# Designing a minibinder for a Pseudonocardia tetracyclin repressor-like protein

The target is a tetracyclin repressor-like C-terminal domain-containing protein from Pseudonocardia.

Target sequence: MILESVPRDMPLGAASTGSATEPAEELAGMLGRVYEHERRMAAVAVTVLADEKLHARFREILSRVPGGPEDFTRAVASALRSYADAGVVGSTLDPDAAAAFVQGRCFHHAVLDRLHGPGDAPGAPAAVVDELLAFLTG

Starting binder: MEEEREAILDELIEFLFEKIIGFAESGTDDEEELDEILEMFLEALEEMLKGPDDEENNFEAVSEIGDLIMLLILFFAIKEEKKEEKEEEKQ

Backbone model:
Amino acid sequence: MILESVPRDMPLGAASTGSATEPAEELAGMLGRVYEHERRMAAVAVTVLADEKLHARFREILSRVPGGPEDFTRAVASALRSYADAGVVGSTLDPDAAAAFVQGRCFHHAVLDRLHGPGDAPGAPAAVVDELLAFLTG
Amino acid sequence: MEEEREAILDELIEFLFEKIIGFAESGTDDEEELDEILEMFLEALEEMLKGPDDEENNFEAVSEIGDLIMLLILFFAIKEEKKEEKEEEKQ
Repeated sequence: MILESVPRDMPLGAASTGSATEPAEELAGMLGRVYEHERRMAAVAVTVLADEKLHARFREILSRVPGGPEDFTRAVASALRSYADAGVVGSTLDPDAAAAFVQGRCFHHAVLDRLHGPGDAPGAPAAVVDELLAFLTG
Repeated sequence: MEEEREAILDELIEFLFEKIIGFAESGTDDEEELDEILEMFLEALEEMLKGPDDEENNFEAVSEIGDLIMLLILFFAIKEEKKEEKEEEKQ
């Protein structure tokens, strides 16, 4: 159990301390969680796509599971809609398109990080989250 | 505390992630390693069950469930592939 594995500038659960936190800090926490999800999914995707037999088996099993990766996308869109309703995120944003953009940006950075080697990709994960936060709240 | 539970669960998910990706890349079928992975899935599920009853409406919980499901799918896909390789070698 290592608290040091939590990103230093995006503490887990800033919104879950049992007291009210700033909505922008909550959004930043959510974006950090999206990044971590996409980092793991990028590794899964690269692994699965590199091996044709594994890929076929993965798809077969995935087809039998209720839900799927689109459940996460819907959760991101739903969260962004809530922040837009609260005035934290721009009210003219399409939540579904914004979710796809957020996830895509995180996925792209995660893939670059794997291609360059851990920690060698341009920009830090926290910088990606800050970029997205500025875009969504700007 | 809920924050501590979420940190523990994130740590378990990250450890599972590293183990399963490593398992896929190694080409080994170590039974002890498979048992460790399954034990860690059970540990992660146990931690998840300690959470609030309305966990399905919590973004963090949806994210954690999504991560675990995808890793579990990958784990079983790798396990089945390695099982098929063993059967072919016995022919």

All structures and binding outcomes here are computed, not measured.

## Phe17 to Glu, Asp67 to His

What is the expected outcome of these changes to the binder's first and third helices? Binding is predicted to be much weaker than for the starting design, our first baseline.

Phe17 rests on the target's Arg40 and Ala43, which Glu only grazes. Asp67 forms salt bridges with the target's Arg33 and Arg40 and hydrogen-bonds to His37, whereas His merely packs against Arg40 and Met41. The binder shifts, and either loss could be responsible.

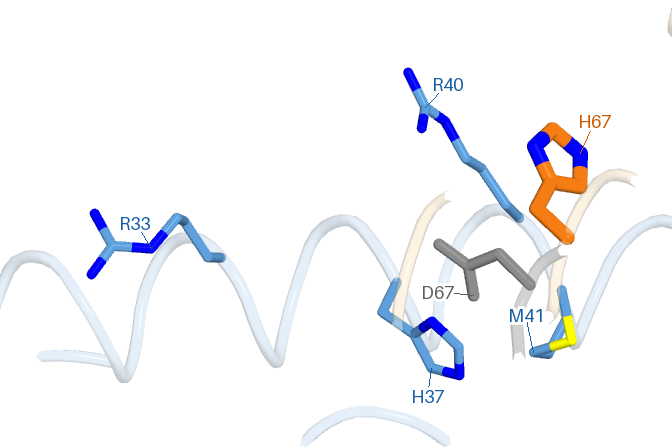
Asp67 to His near target Arg33, His37, Arg40 and Met41, with the old side chain gray, the new one orange and the target blue. Only one of the repeated predictions is pictured each time, with dashes for its possible hydrogen bonds; the text goes by what most predictions agree on, which may be fewer bonds.

## Asp10 to Glu, Glu80 to Lys

Does this pair make the association less stable? Yes, it is predicted to be far less stable.

In the first helix, Asp10 pairs with the target's Arg33, but Glu finds no lasting partner. In the third, Lys80 lies against the target's Arg57 as Glu did, now bringing positive charges together. Repulsion may contribute to the accompanying shift in pose.

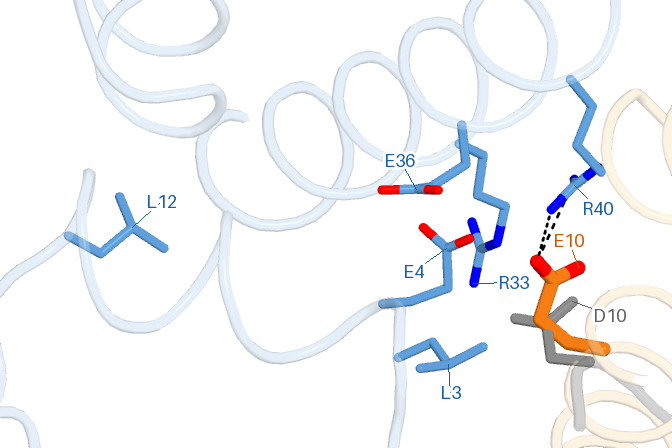
Asp10 to Glu, with target residues including Arg33, Glu36 and Arg40.

## Glu14 to Asp, Ser63 to Ala

Should these changes be avoided? No, they boost predicted binding, and this candidate becomes the baseline.

Asp14, in the first helix, keeps Glu's salt bridges to the target's Arg39 and Arg40. Ala63, in the third, loses Ser's hydroxyl but still packs on the target's Arg33 and Phe72, with a backbone hydrogen bond to Arg33. Binder Phe17 and Ile21 now reach target Val44 and Thr47, respectively, although the bridge from binder Asp10 to Arg33 goes. The shorter side chains may let the helices settle better, but neither earns the credit alone.

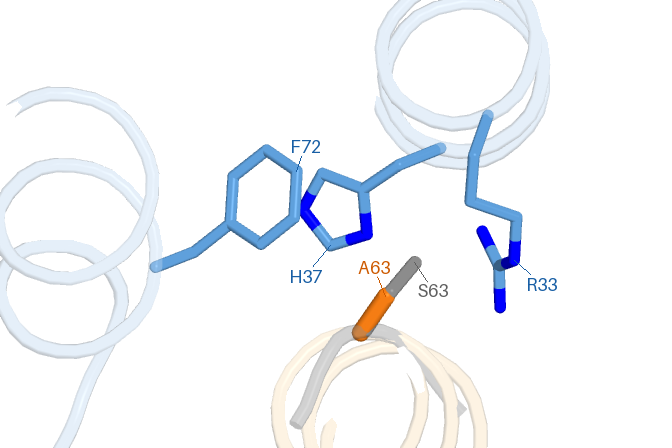
Ser63 to Ala beside target Arg33, His37 and Phe72.

## Gly66 to Asn, Leu74 to Phe, Ile78 to Val

If these third-helix changes were the only differences from the baseline, would binding remain the same? No, it is predicted to decrease.

Gly66 scarcely meets the target's His37, while Asn presses on His37 and Phe72. Phe74 keeps Leu's contact with the target's Phe58 and adds Val44, Thr47 and Val48. Val78, like Ile, touches the target's Leu54. Binder Ile21, Val62 and Met70 lose packing, so the added bulk may hold other parts away.

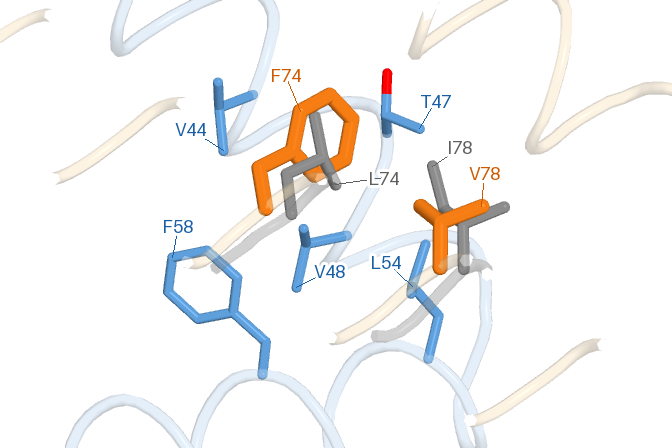
Leu74 to Phe and Ile78 to Val with target Val44, Thr47, Val48, Leu54 and Phe58.

## Gly66 to Asn, Glu81 to Gln

What should we expect from this third-helix pair? The prediction is diminished binding.

Asn66 again fills space beside the target's His37 and Phe72, and hydrogen-bonds to its Gly68 backbone. Gln81 turns Glu's like-charge encounter with the target's Asp51 into a hydrogen bond, staying on Leu54 but leaving Lys53. These mostly attractive contacts do not explain the decline.

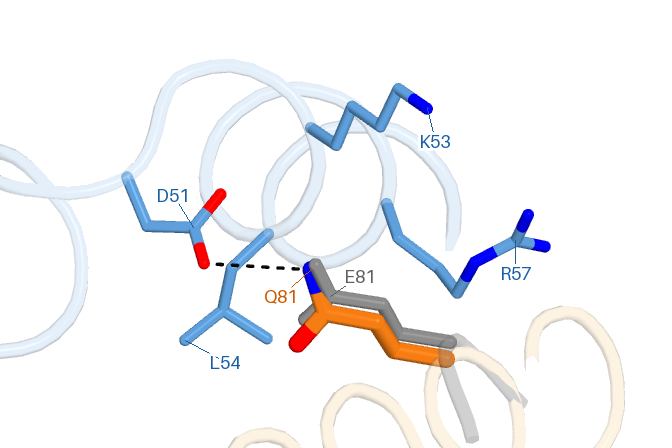
Glu81 to Gln near target Asp51, Lys53, Leu54 and Arg57.

## Asn58 to Glu, Glu60 to Asn

Do these changes, early in the third helix, destabilize the complex? Yes, the modelled association becomes less stable.

Binder position 58 has no consistent target contact either way. Glu60 packs and forms a salt bridge with the target's Arg33, which the shorter, neutral Asn hardly reaches. That lost pairing is the likelier cause, even though binder Asp10 regains its bridge to Arg33.

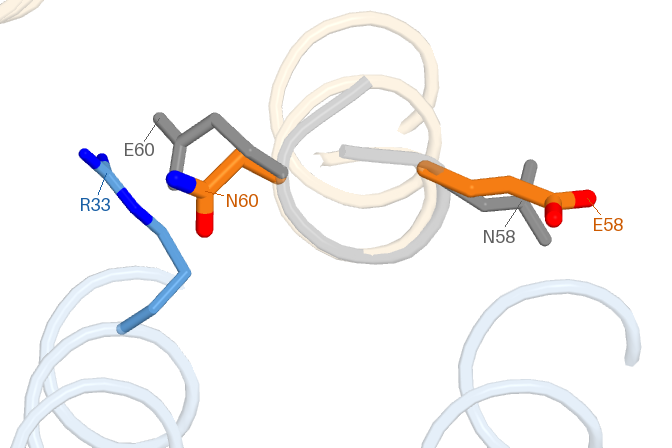
Glu60 to Asn and Asn58 to Glu near target Arg33, with the old binder overlaid on the new pose.

## Ile13 to Asn, Phe17 to Met, Ile78 to Leu

Is this combination one to avoid? Yes, predicted binding drops sharply.

In the first helix, Ile13 and Phe17 cover the target's Arg40, with Phe17 also on Val44. In the third, Ile78 touches the target's Leu54. None of the replacements holds a contact, and the binder sits differently. Polar Asn may be a poor cover for the hydrocarbon stretch of an arginine.

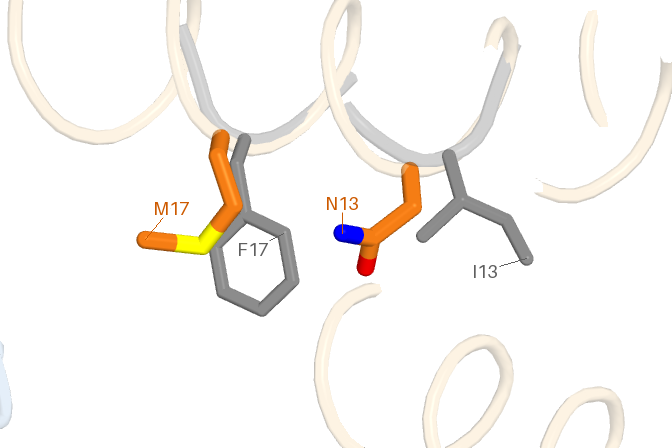
Phe17 to Met and Ile13 to Asn, with the old binder overlaid on the new pose.

## Ile13 to Leu, Phe76 to Glu

With only these two differences, would binding hold steady? No, it is expected to fall.

Leu13 preserves the first helix's packing on the target's Arg40. In the third helix, Phe76 just brushes the target's Ile61, while Glu lies against Leu3 and Ile61. A charge among these oily side chains may be costly. The binder also shifts, its Ile21 and Val62 leaving target Thr47 and Ala75.

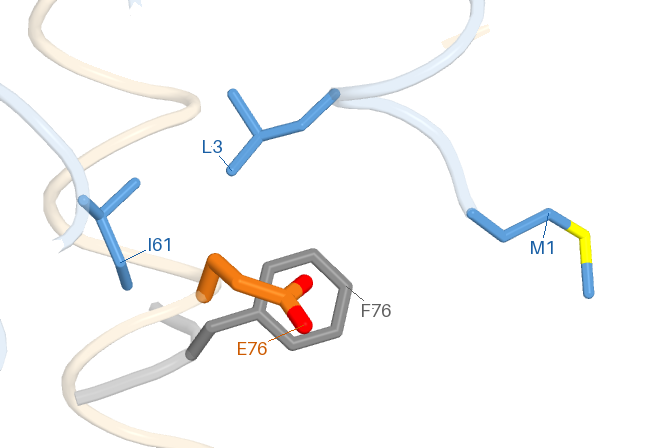
Phe76 to Glu near target Met1, Leu3 and Ile61.

## Glu60 to Met, Met70 to Ile, Ala77 to Leu

How is this third-helix trio expected to affect binding? It is predicted to weaken it greatly.

Met60 touches the target's Arg33 but cannot keep Glu's salt bridge. Ile70 adds the target's Val44 to Met41 and Phe58, and Leu77 adds Leu54 and Ile61 to Arg57 and Phe58. Binder Asp67 also loses its bridge to Arg33, so the extra hydrophobic contact apparently fails to repay the lost charge pairing.

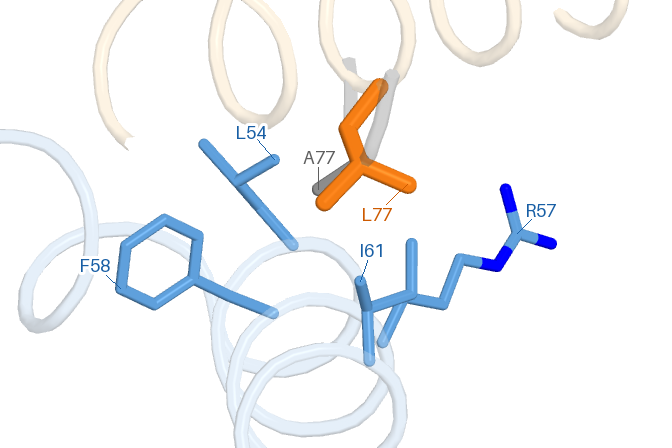
Ala77 to Leu among target Leu54, Arg57, Phe58 and Ile61.

## Asp14 to Gln, Phe59 to Leu, Asp67 to Leu

Do these changes loosen the association? Yes, considerably, according to the prediction.

In the first helix, Gln14 trades salt bridges with the target's Arg39 and Arg40 for a hydrogen bond to Arg40. In the third, Leu59 keeps the target's Met30, Phe72, Ala75 and Val76 but misses Arg33 and Val34, which Phe reaches. Leu67 only packs on Arg40, giving up Asp's polar bonds. Each change removes something plausibly useful.

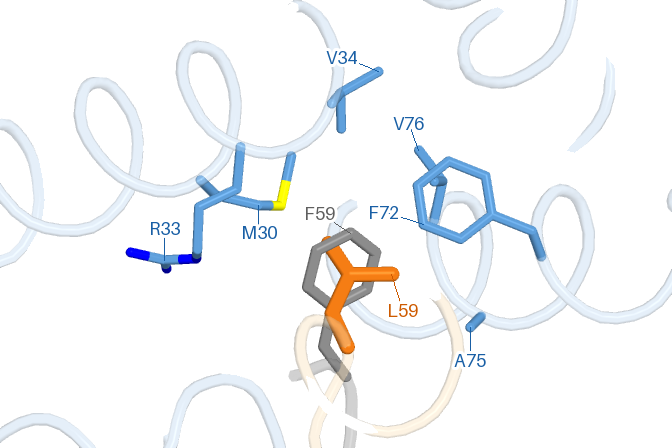
Phe59 to Leu among target Met30, Arg33, Val34, Phe72, Ala75 and Val76.

## Asp67 to Met, Leu74 to Phe

Should a designer steer clear of this third-helix pair? Yes, expected binding falls steeply.

No reliable pose emerges, so the new contacts are unknown. Met lacks the charge that suits Asp67 to the target's Arg33 and Arg40, and Phe enlarges a side chain already resting on the target's Phe58.

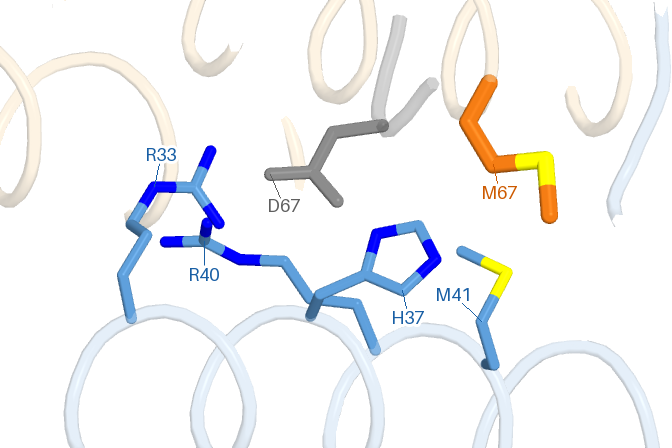
Asp67 to Met, overlaid on the earlier design's pose, with target Arg33, His37, Arg40 and Met41.

## Glu60 to Pro, Asp67 to Phe, Ile73 to Glu

Would binding stay the same with just these third-helix changes? No, a large decrease is predicted.

Again the binder's placement is uncertain. Both acids that pair with the target's Arg33 are gone, and proline may distort the helix. Glu73 also puts a charge where Ile nestles among the target's Phe58, Ile61, Leu62 and Val65.

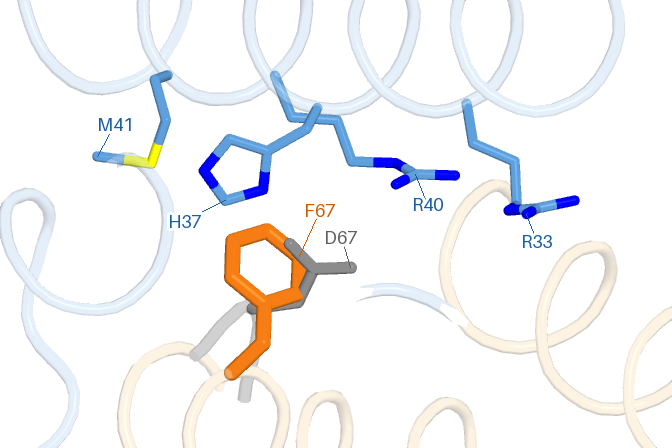
Asp67 to Phe with target Arg33, His37, Arg40 and Met41.

## Asp30 to Thr, Gly66 to Asn

What outcome is expected from this pair? Computed binding is greatly diminished.

Binder position 30, in a loop, makes no lasting target contact as Asp or Thr. Asn66 again adds packing on the target's His37 and Phe72 and a hydrogen bond to the Gly68 backbone. The contacts do not explain the loss, though Asn66 recurring in candidates that fare worse suggests that this spot prefers glycine.

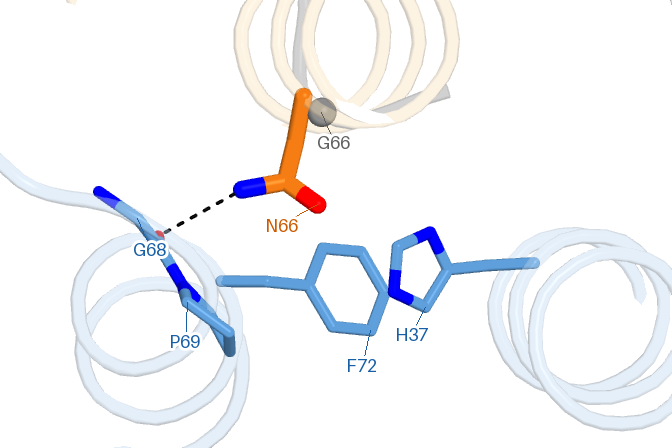
Gly66 to Asn beside target His37, Gly68, Pro69 and Phe72.

## Phe17 to Leu, Asp54 to Arg, Asn58 to Glu

Do these changes make the association less stable? No, it is predicted to become more stable, and this candidate takes over as the baseline.

Leu17 keeps the first helix on the target's Arg40 and touches Ala43 in place of Val44. Binder position 54, in a loop, remains without a steady partner, and Glu58, previously out of contact as Asn, skims the target's Ser78. Binder Val62 also gains target Asp71. Compact Leu may fit better, but the changes away from the interface could matter too.

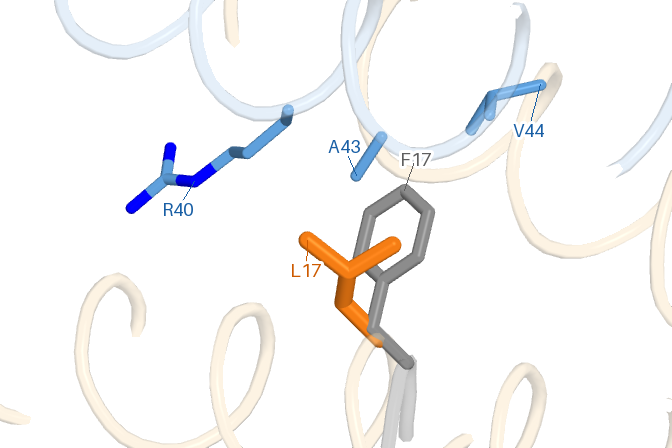
Phe17 to Leu beside target Arg40, Ala43 and Val44.

## Ile69 to Val, Glu80 to Gln, Glu81 to Gln

Should these third-helix changes be avoided? Not necessarily; they are about neutral in the prediction, and the baseline stays.

Val69, like Ile, only grazes the target's Val65, and Gln80 keeps Glu's packing on Arg57. Gln81 hydrogen-bonds to the target's Asp51, removing a like-charge pairing, and moves from Leu54 to Arg57. These acids seem dispensable, which casts more suspicion on Asn66 in its earlier pairing with Gln81.

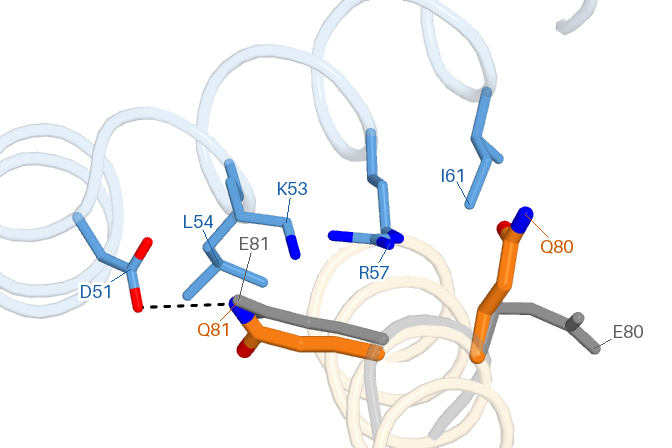
Glu81 to Gln and Glu80 to Gln near target Asp51, Lys53, Leu54, Arg57 and Ile61.

## Ile21 to Met, Asp67 to Gly, Ile69 to Arg

If only these residues differed from the baseline, would binding be unchanged? No, it is expected to decrease.

In the first helix, Met21 exchanges Ile's packing on the target's Ala43 for glancing contacts. In the third, Arg69 only skims the target's Val65 to Gly68, adding little over Ile. Gly67 abandons the bonds to the target's Arg33, His37 and Arg40, plausibly the main cost.

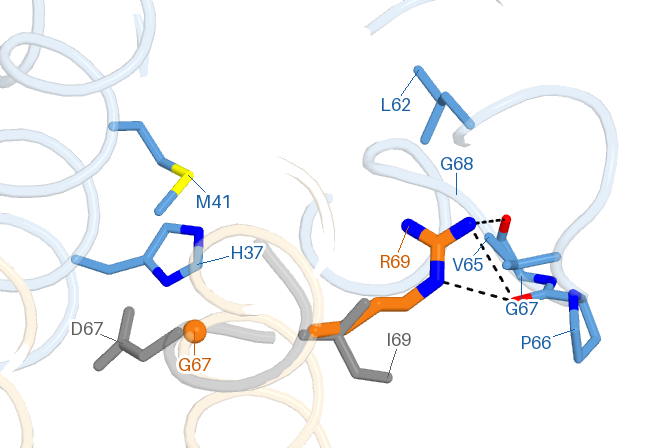
Asp67 to Gly and Ile69 to Arg, with target residues including His37, Met41 and Val65 to Gly68.

## Leu42 to Lys, Leu45 to Glu, Glu60 to Asn

What is the likely result of this trio? Predicted binding is much weaker.

Binder positions 42 and 45, in the second helix, have no steady target contact before or after, but charges replacing leucines may disturb the binder's own core. Asn60 offers the target's Arg33 a hydrogen bond in place of a salt bridge. The pose shifts, and binder Asp10, Ile13 and Asp14 lose contacts with target Arg39 or Arg40.

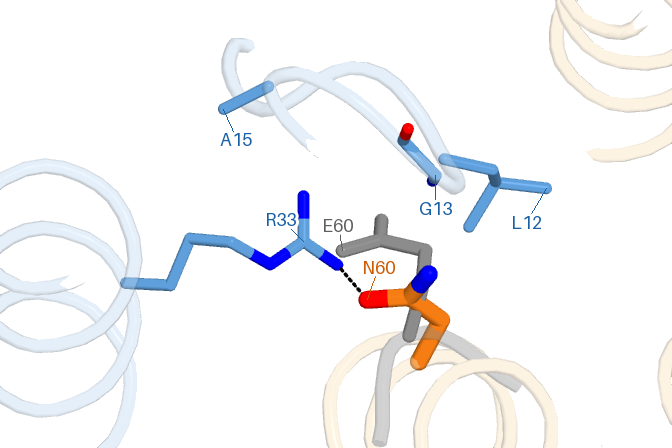
Glu60 to Asn with target Leu12, Gly13, Ala15 and Arg33.

## What this target wants

The best design carries Glu14 to Asp, Phe17 to Leu, Asp54 to Arg, Asn58 to Glu and Ser63 to Ala. It is predicted to bind far better than the start, with a confidently modelled interface.

Final binder: MEEEREAILDELIDFLLEKIIGFAESGTDDEEELDEILEMFLEALEEMLKGPDREENEFEAVAEIGDLIMLLILFFAIKEEKKEEKEEEKQ

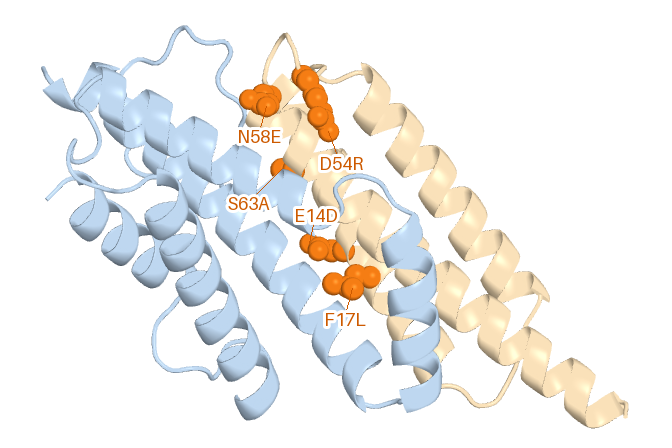
The final complex, with the target pale blue, the binder pale orange and side chains that differ from the start as orange spheres.

The predictions favor acids facing the target's arginines: binder Asp67 with Arg33 and Arg40, Glu60 with Arg33, and Asp14 with Arg39 and Arg40. Every candidate replacing Asp67 or Glu60 fares worse, though always alongside other changes. Binder Asp10 and Glu84 add bridges to target Arg40 and Arg57.

They also favor fitted hydrophobic side chains. Binder Phe59 sits in the patch around target Met30, Val34 and Phe72, while Met70, Ile73 and Leu74 gather around target Phe58. The binder's Ile13, Leu17 and Ile21 cover target Arg40 and Ala43. Small residues appear to suit binder positions 63, 66 and 77, and neutral Gln is tolerated at 80 and 81.

The predictions argue against removing the central acids, placing a positive charge beside the target's Arg57, putting charges at hydrophobic positions, and adding bulk simply to make more contacts.